Edits to a minibinder against a DUF664 domain-containing protein

The surface covered by the binder is a patch of helices and loops, rich in aromatic side chains, on a DUF664 domain-containing protein from Streptosporangiaceae. All structures and binding outcomes here come from computation, not measurement.

Target sequence: MSGESKAVERETLLGYLDSQRKHVLGILDGLGEGDLRKAVLPSGWSPRDLVHHLTWSEVLWFRGAMAADRQVIDTLVAGEFGWKVPEEFSGADVLARYRQTIEQSNRVIGATAIDAVLAWWPTKMFGSGSWRLGSLREVLMHVIVDTATHAGQLDAVRELIDGRQWLVNDDRPAADH

Starting binder, 64 residues: SSSQEEFRAAMERKLQNALDYIRRNPDDPSNAVKGRLFLMIMFGKPGYDASESPLWQEILDAIQ

In silico complex, binder last:
């Protein structure tokens, strides 16, 4: 595969990921702090919890696995990432961290060939062995699926909270009334 | 809380079932691939941090 073809493929997958990131942020737009902390499903998670997970997932896979960022690796080995959001972090804080993490992820993705092998594998989390995600391509596919699945869960949660739905085709002005 | 406890108990049962399968079928060459994919999926399940379960480490040990 030529370098130009690989760059087009990387940008295409990044476009799919970015579409889902915008979906996540858009479906939560306008929610107040109380609703960002609200668990409306029996499984007991809030929008704040879910965005924290998405932030962690991007940190793990891009700055950790693809870039081998030393600080990220040290944090993950210490077991400090997970689903638990520090109590002092508001829903707004968690959303801001997600936006910042997206920018950091994009710098890693933009500097990495689509077929580049992972620089670090999270052995503590997922074990050593012959099977691993094989390249940035596979990492992007995994993060796209994870983000899209969670965007769909947030759609359902948002509708339960106040009836709002994600309307991708509704980005045009609603000038008619 | 009983709905959350039931959910968490069901998730622990899924982990136990995966471990039991691997132990019953130690020569299955797909254990490593399927086991790691399973753990990645379970870690992404909202409402339950599967990596905190003692069964998580037992599964990792079993799939080498």
């Amino acid at each position: 595969m030529s370098g130009e073809s690989k760059a087009v493929e990387r940008e295409t997958l990044l476009g799919y990921l970015d579409s889902q990131r915008k979906h996540v942020l858009g479906i939560l737009d306008g929610l107040g702090e109380g609703d960002l902390r609200k668990a409306v499903l029996p499984s007991g998670w809030s929008p704040r919890d879910l965005v924290h997970h998405l932030t962690w997932s991007e940190v793990l896979w891009f700055r950790g696995a693809m870039a081998a960022d030393r600080q990220v690796i040290d944090t993950l080995v210490a077991g400090e990432f997970g689903w638990k959001v520090p109590e002092e972090f508001s829903g707004a804080d968690v959303l801001a961290r997600y936006r910042q993490t997206i920018e950091q992820s994009n710098r890693v993705i933009g500097a990495t060939a689509i077929d580049a092998v992972l620089a670090w594998w999270p052995t503590k989390m997922f074990g050593s062995g012959s099977w691993r995600l094989g390249s940035l391509r596979e990492v992007l596919m995994h993060v796209i699926v994870d983000t899209a699945t969670h965007a769909g869960q947030l759609d359902a949660v948002r509708e339960l909270i106040d009836g709002r739905q994600w309307l991708v085709n509704d980005d045009r002005p609603a000038a008619d009334h | 809380s009983s709905s959350q406890e039931e959910f968490r108990a069901a998730m622990e049962r899924k982990l136990q079932n995966a471990l039991d399968y691997i132990r019953r079928n130690p020569d299955d060459p797909s254990n490593a691939v399927k086991g790691r994919l399973f753990l990645m999926i379970m870690f992404g399940k909202p409402g339950y941090d599967a990596s905190e379960s003692p069964l998580w480490q037992e599964i990792l040990d079993a799939i080498q």

Each step edits the baseline, the best design so far, and is compared with it. Edited positions always belong to the binder.

Step 1 is V33E, in helix 2, where the valine rests on target Trp131. The edit brings a predicted improvement in binding and joins the baseline. Glutamate keeps that contact, perhaps through its methylene groups while its charge faces water, but the contacts alone do not explain the gain.

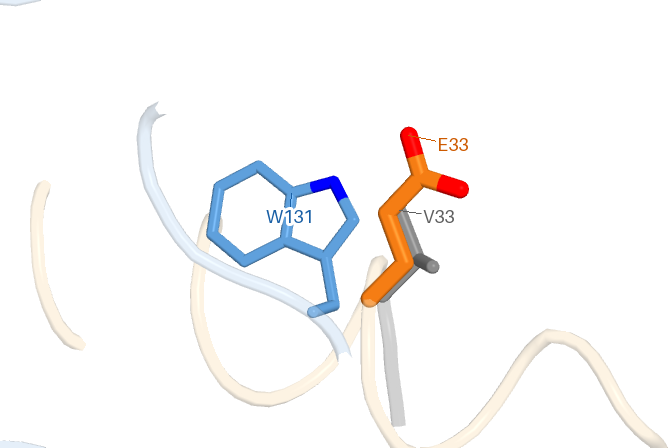
V33E beside target Trp131, with the old side chain gray, the new one orange and target residues blue. Only one of the repeated predictions is pictured each time, with dashes for its possible hydrogen bonds; the description keeps to bonds found in a majority of the models.

Step 2 is Q4D+M40A+F43Q+D49R. Gln4 touches target Gly44, and Asp49 target Trp83. In helix 2, Met40 contacts target Trp61, Phe126, Trp131, Leu133 and His142, while Phe43 meets target His53, Phe81 and Met125 and hydrogen-bonds through its backbone to target Trp83. Modelled engagement wanes sharply, and no reliable pose emerges. Shortening Met40 plausibly empties a hydrophobic pocket, though no edit is isolated.

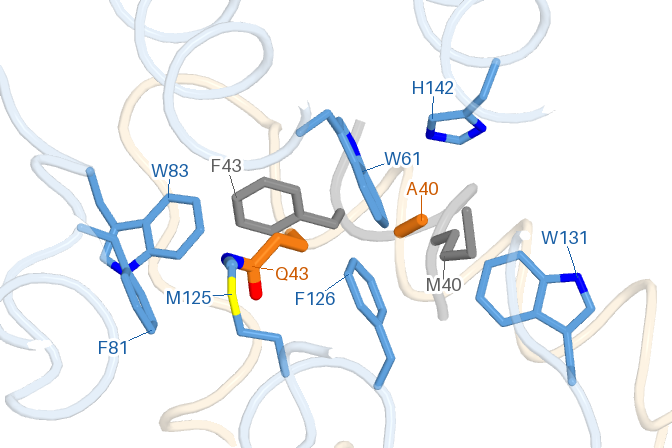
F43Q and M40A near target Trp61, Trp83, Met125 and Phe126.

Step 3, M40A+M42F+F43E+P46E, alters Met40 and Phe43 along with Met42, which has no stable contact, and Pro46, a loop residue set against target Trp45, Leu50, Trp83 and His150. The prediction is greatly reduced binding, with the binder's placement uncertain. Losing two nonpolar contact clusters, at positions 40 and 46, is a possible cause.

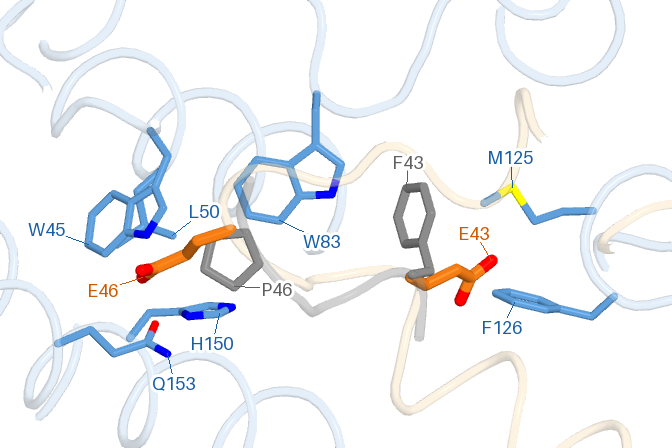
P46E and F43E, laid onto the baseline pose, near target Trp45, Trp83 and Met125.

Step 4, M40R+G44S, changes the methionine and Gly44, whose backbone hydrogen-bonds to target His150 from the end of helix 2. Predicted affinity is far down, and the pose is unresolved. Arginine would put a charge among hydrophobic groups, and serine may crowd the turn; either could be responsible.

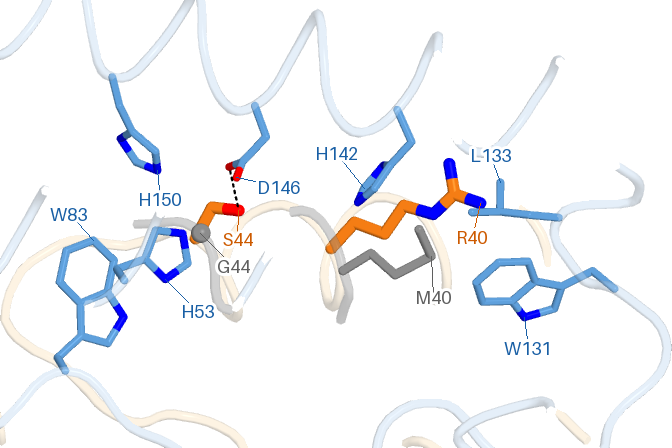
M40R and G44S near target Trp131, Leu133, His142 and His150.

Step 5, F7N+F43S, replaces Phe7, which lies on target Ser43 from helix 1, and Phe43 with its contacts to target His53, Phe81 and Met125. The model suggests a worse binder. Asn7 only grazes target Ser43. Ser43 of the binder keeps the backbone bond and touches target Phe126, while Leu37 loses target Trp131 and Pro46 loses target His150. The smaller side chains may leave the binder less well seated.

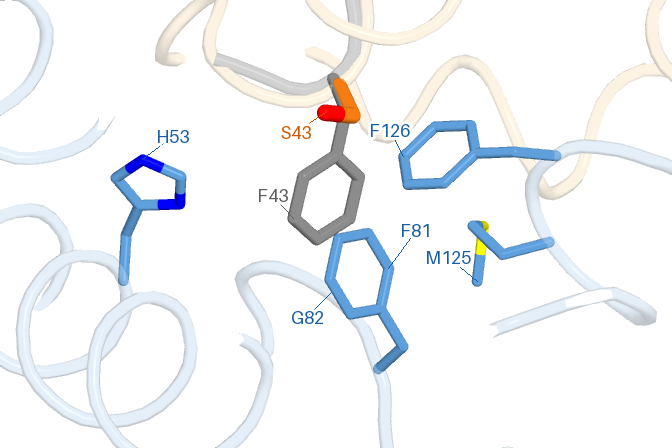
F43S near target His53, Phe81, Met125 and Phe126.

Step 6 is Q4E+R36F+F43E+K45Q. Besides Gln4 and Phe43, it changes Lys45, which skims target Trp83, and Arg36, which hydrogen-bonds to the backbone of target Phe126 and lies against target Gly129 and Trp131. The result is a predicted gain in binding, and all four edits carry forward. Phe36 packs against target Trp121, Phe126, Trp131 and Leu133, although Met40 loses target Trp131. Glu43 retains the backbone bond and target Met125, and positions 4 and 45 keep their contacts. A ring among aromatic neighbours is an attractive explanation, but is not tested alone.

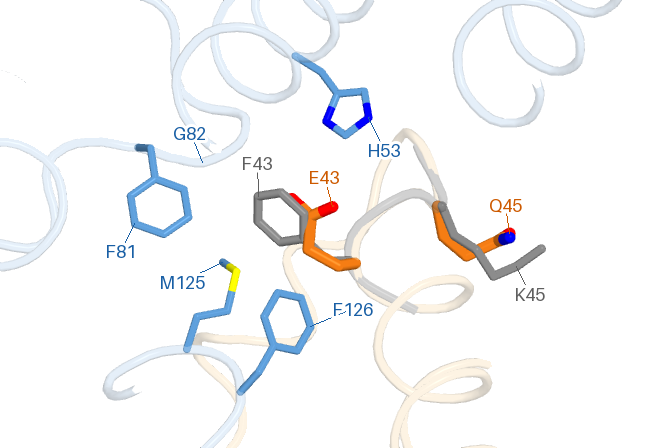
F43E and K45Q near target His53, Phe81, Met125 and Phe126.

Step 7 is L37A+L39F, in helix 2, where Leu37 rests on target Trp131 and Leu39 brushes target Phe126. Computed engagement weakens greatly. Ala37 has no lasting contact, while Phe39 reaches target Trp61, Phe126 and Trp131. Phe36 loses target Trp121, and the backbone bonds of Glu43 and Gly44 disappear, suggesting that the added ring pushes the helix out of position.

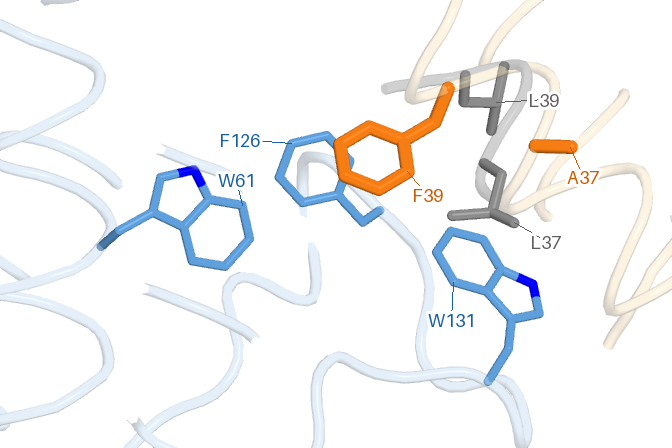
L39F and L37A near target Trp61, Phe126 and Trp131.

Step 8 is A32M+M40L+P46Q+Q64N. Ala32 grazes target Ser130 and Trp131, Met40 contacts target Trp61, Phe126 and His142, and Pro46 now also reaches target Gln153. The terminal Gln64 hydrogen-bonds to target Ser128 and the backbone of target Ser128 and Gly129. The predicted call is much poorer binding, without a dependable pose. Several contact sites change together, so the cause remains open.

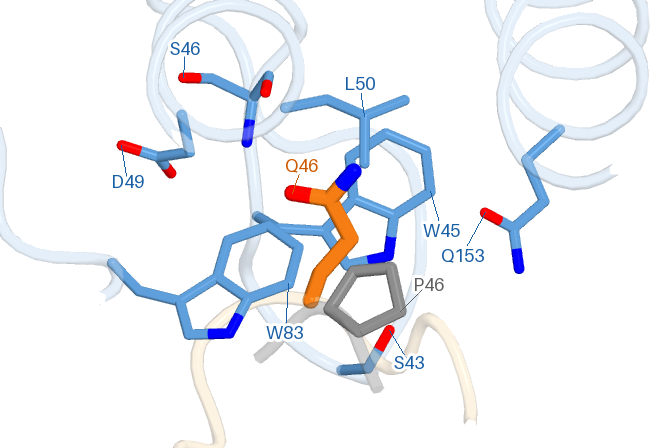
P46Q, laid onto the baseline pose, near target Trp45, Leu50, Trp83 and Gln153.

Step 9, W56I+Q64S, changes Gln64 and Trp56, which packs on target Phe126 from helix 3 and hydrogen-bonds to the backbone of target Met125. Computed affinity drops steeply. Ile56 makes no steady contact, Ser64 hardly reaches target Ser128, and Asp49 leaves target Trp83. Isoleucine lacks the indole hydrogen-bond donor and serine is short, so both edits probably loosen the hold on this stretch.

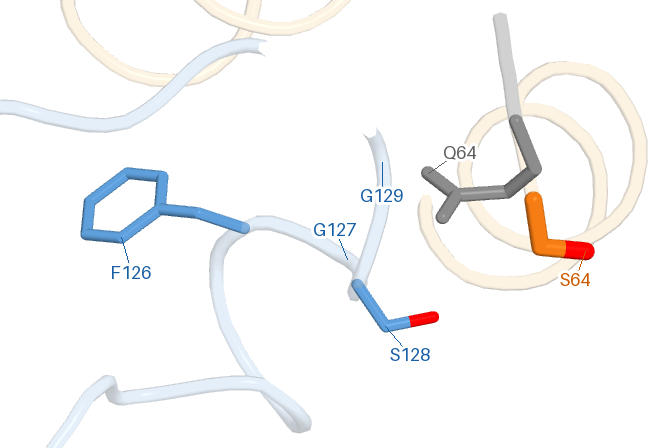
Q64S near target Phe126, Gly127, Ser128 and Gly129.

Step 10 is E4L+L60F+I63H+Q64N. Glu4 touches target Gly44, Leu60 lies on target Phe126 and Gly127, Ile63 skims target Ser130, and Gln64 bonds to target Ser128 and Gly129. This is predicted to be a far worse binder, and no pose can be trusted. Extra bulk at 60 or shorter reach at 64 could contribute.

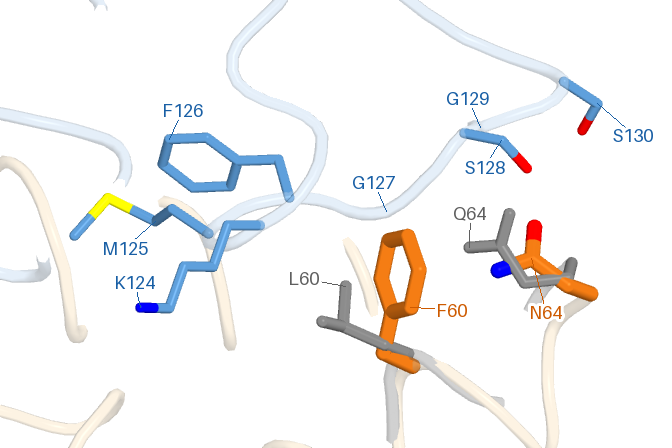
Q64N and L60F, laid onto the baseline pose, near target Phe126, Gly127, Ser128 and Gly129.

Step 11, E43F+P46G, changes Glu43, which contacts target Met125 and bonds to target Trp83, and the proline beside target Trp45 and Trp83. A large decline in binding is predicted. Phe43 keeps both contacts and adds target His53, but Gly46 only brushes target Ser43, Trp45 and Trp83. Glu4, Leu37 and Asp49 also lose contacts. Since earlier baselines accommodate Phe43, the loss of proline's packing and rigidity is the likelier cause.

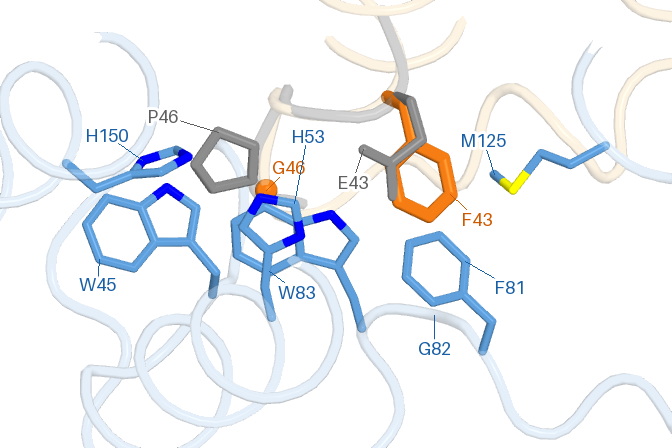
E43F and P46G near target Trp45, His53, Trp83 and His150.

Step 12 is P46F alone, at the site formed by target Trp45, Leu50, Trp83, His150 and Gln153. Predicted engagement falls sharply, leaving no credible pose. Hydrophobicity is evidently not enough: the site seems to need proline's compact ring, its backbone constraint, or both.

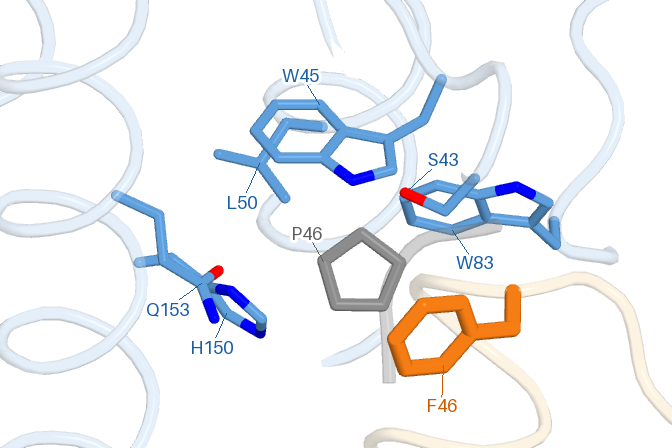
P46F near target Trp45, Leu50, Trp83, His150 and Gln153.

Step 13 is S3E+L37V+E43Q+D49A. Ser3 grazes target Pro42, Leu37 touches target Trp131, Glu43 meets target Met125 and Trp83, and Asp49 rests on target Trp83. The prediction is reduced binding. Glu3 packs on target Pro42, and Gln43 touches target Trp56 while keeping its backbone bond. Val37 and Ala49 lose their contacts, as does Glu4. These scattered changes single out no cause.

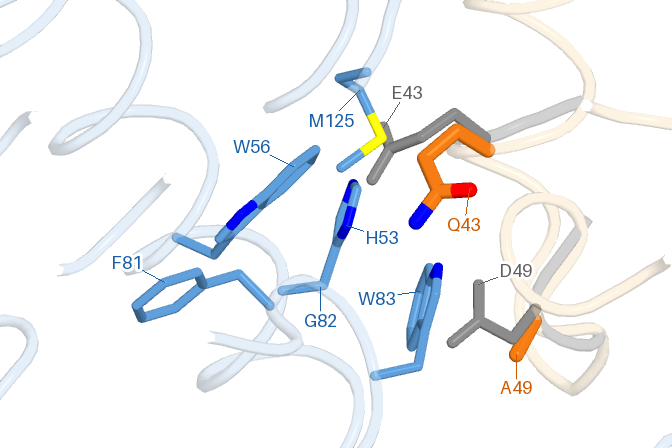
E43Q and D49A near target Trp56, Trp83 and Met125.

Step 14, L37E+I41E, replaces Leu37, on target Trp131, and Ile41, which has no regular partner. Predicted affinity is up, and both edits enter the baseline. Neither glutamate contacts the target steadily, but Glu43 gains target Trp56 and Phe126, and Asp49 comes near the like charge of target Glu80. Polar residues may suit this side of helix 2, although the contacts give no clear explanation.

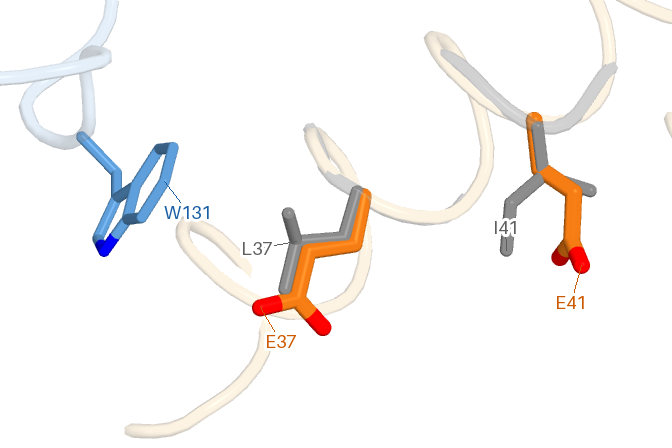
L37E and I41E with target Trp131.

Step 15 is E33Y, where the glutamate lies against target Trp131. The model indicates a much worse binder. Tyrosine still contacts that tryptophan, but Glu4 loses target Gly44, and Glu43 loses target Trp56 and Phe126. The larger ring may shift the whole binder, or the lost charge may matter.

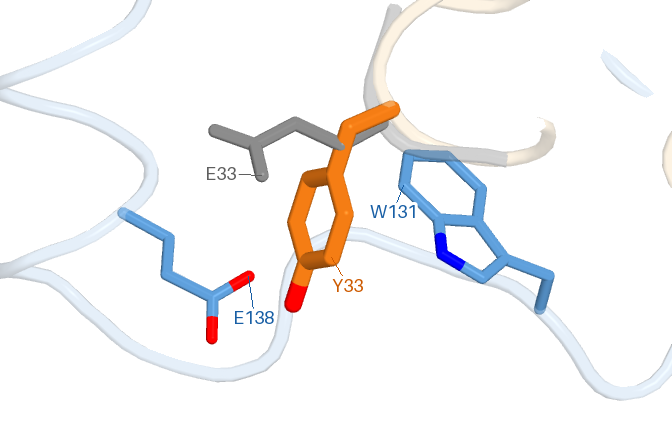
E33Y, with the old binder laid onto the new pose, near target Trp131 and Glu138.

Step 16, F7Y+A50S, adds hydroxyl groups to Phe7, on target Ser43, and to Ala50, a loop residue brushing target Phe81. The pair brings a predicted decline in binding. Tyr7 keeps its contact and Ser50 has no steady one. Leu39, Gln45 and Asp49 gain contacts with target Phe126, Trp83 and Gly82, respectively, but Pro46 loses target Leu50 and His150, and Glu43 loses target Trp56. A less snug proline may outweigh the additions.

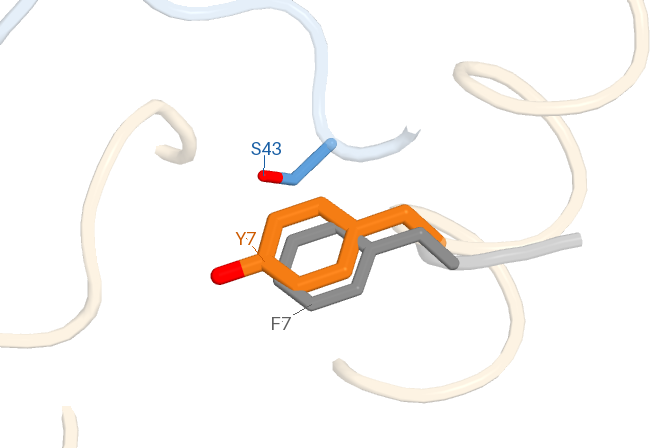
F7Y beside target Ser43.

The best design is that of step 14, carrying Q4E+V33E+R36F+L37E+I41E+F43E+K45Q. It is predicted to bind far better than the start, with a confidently modelled interface.

Final sequence: SSSEEEFRAAMERKLQNALDYIRRNPDDPSNAEKGFEFLMEMEGQPGYDASESPLWQEILDAIQ

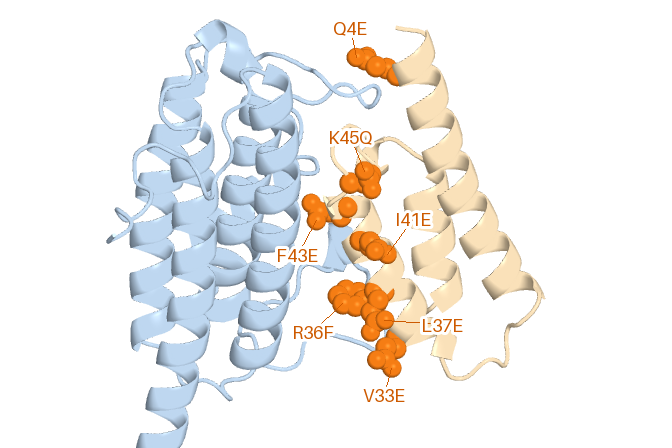
The final complex, with the target pale blue, the binder pale orange and side chains that differ from the start as orange spheres.

The predictions favor a binder that presents Phe36 and Met40 to the hydrophobic patch around target Phe126 and Leu133, and Pro46 to target Trp45, Leu50, Trp83 and His150. Between them, the backbones of residue 43 and Gly44 hydrogen-bond to target Trp83 and His150; position 43 need not be aromatic. Trp56, Leu60 and Gln64 hold the target stretch from Met125 to Gly129 through indole packing and bonding, aliphatic packing and a long amide, while Phe7 covers target Ser43. Glutamate suits position 33 and, as a pair, positions 37 and 41.

The predictions disfavor replacing Pro46 or placing tyrosine at 33, the clearest lessons because single edits support them. On the weaker evidence of combined edits, they also disfavor replacing Met40, Gly44 or Phe7, shortening Trp56 or Gln64, and adding rings at 39 or 60.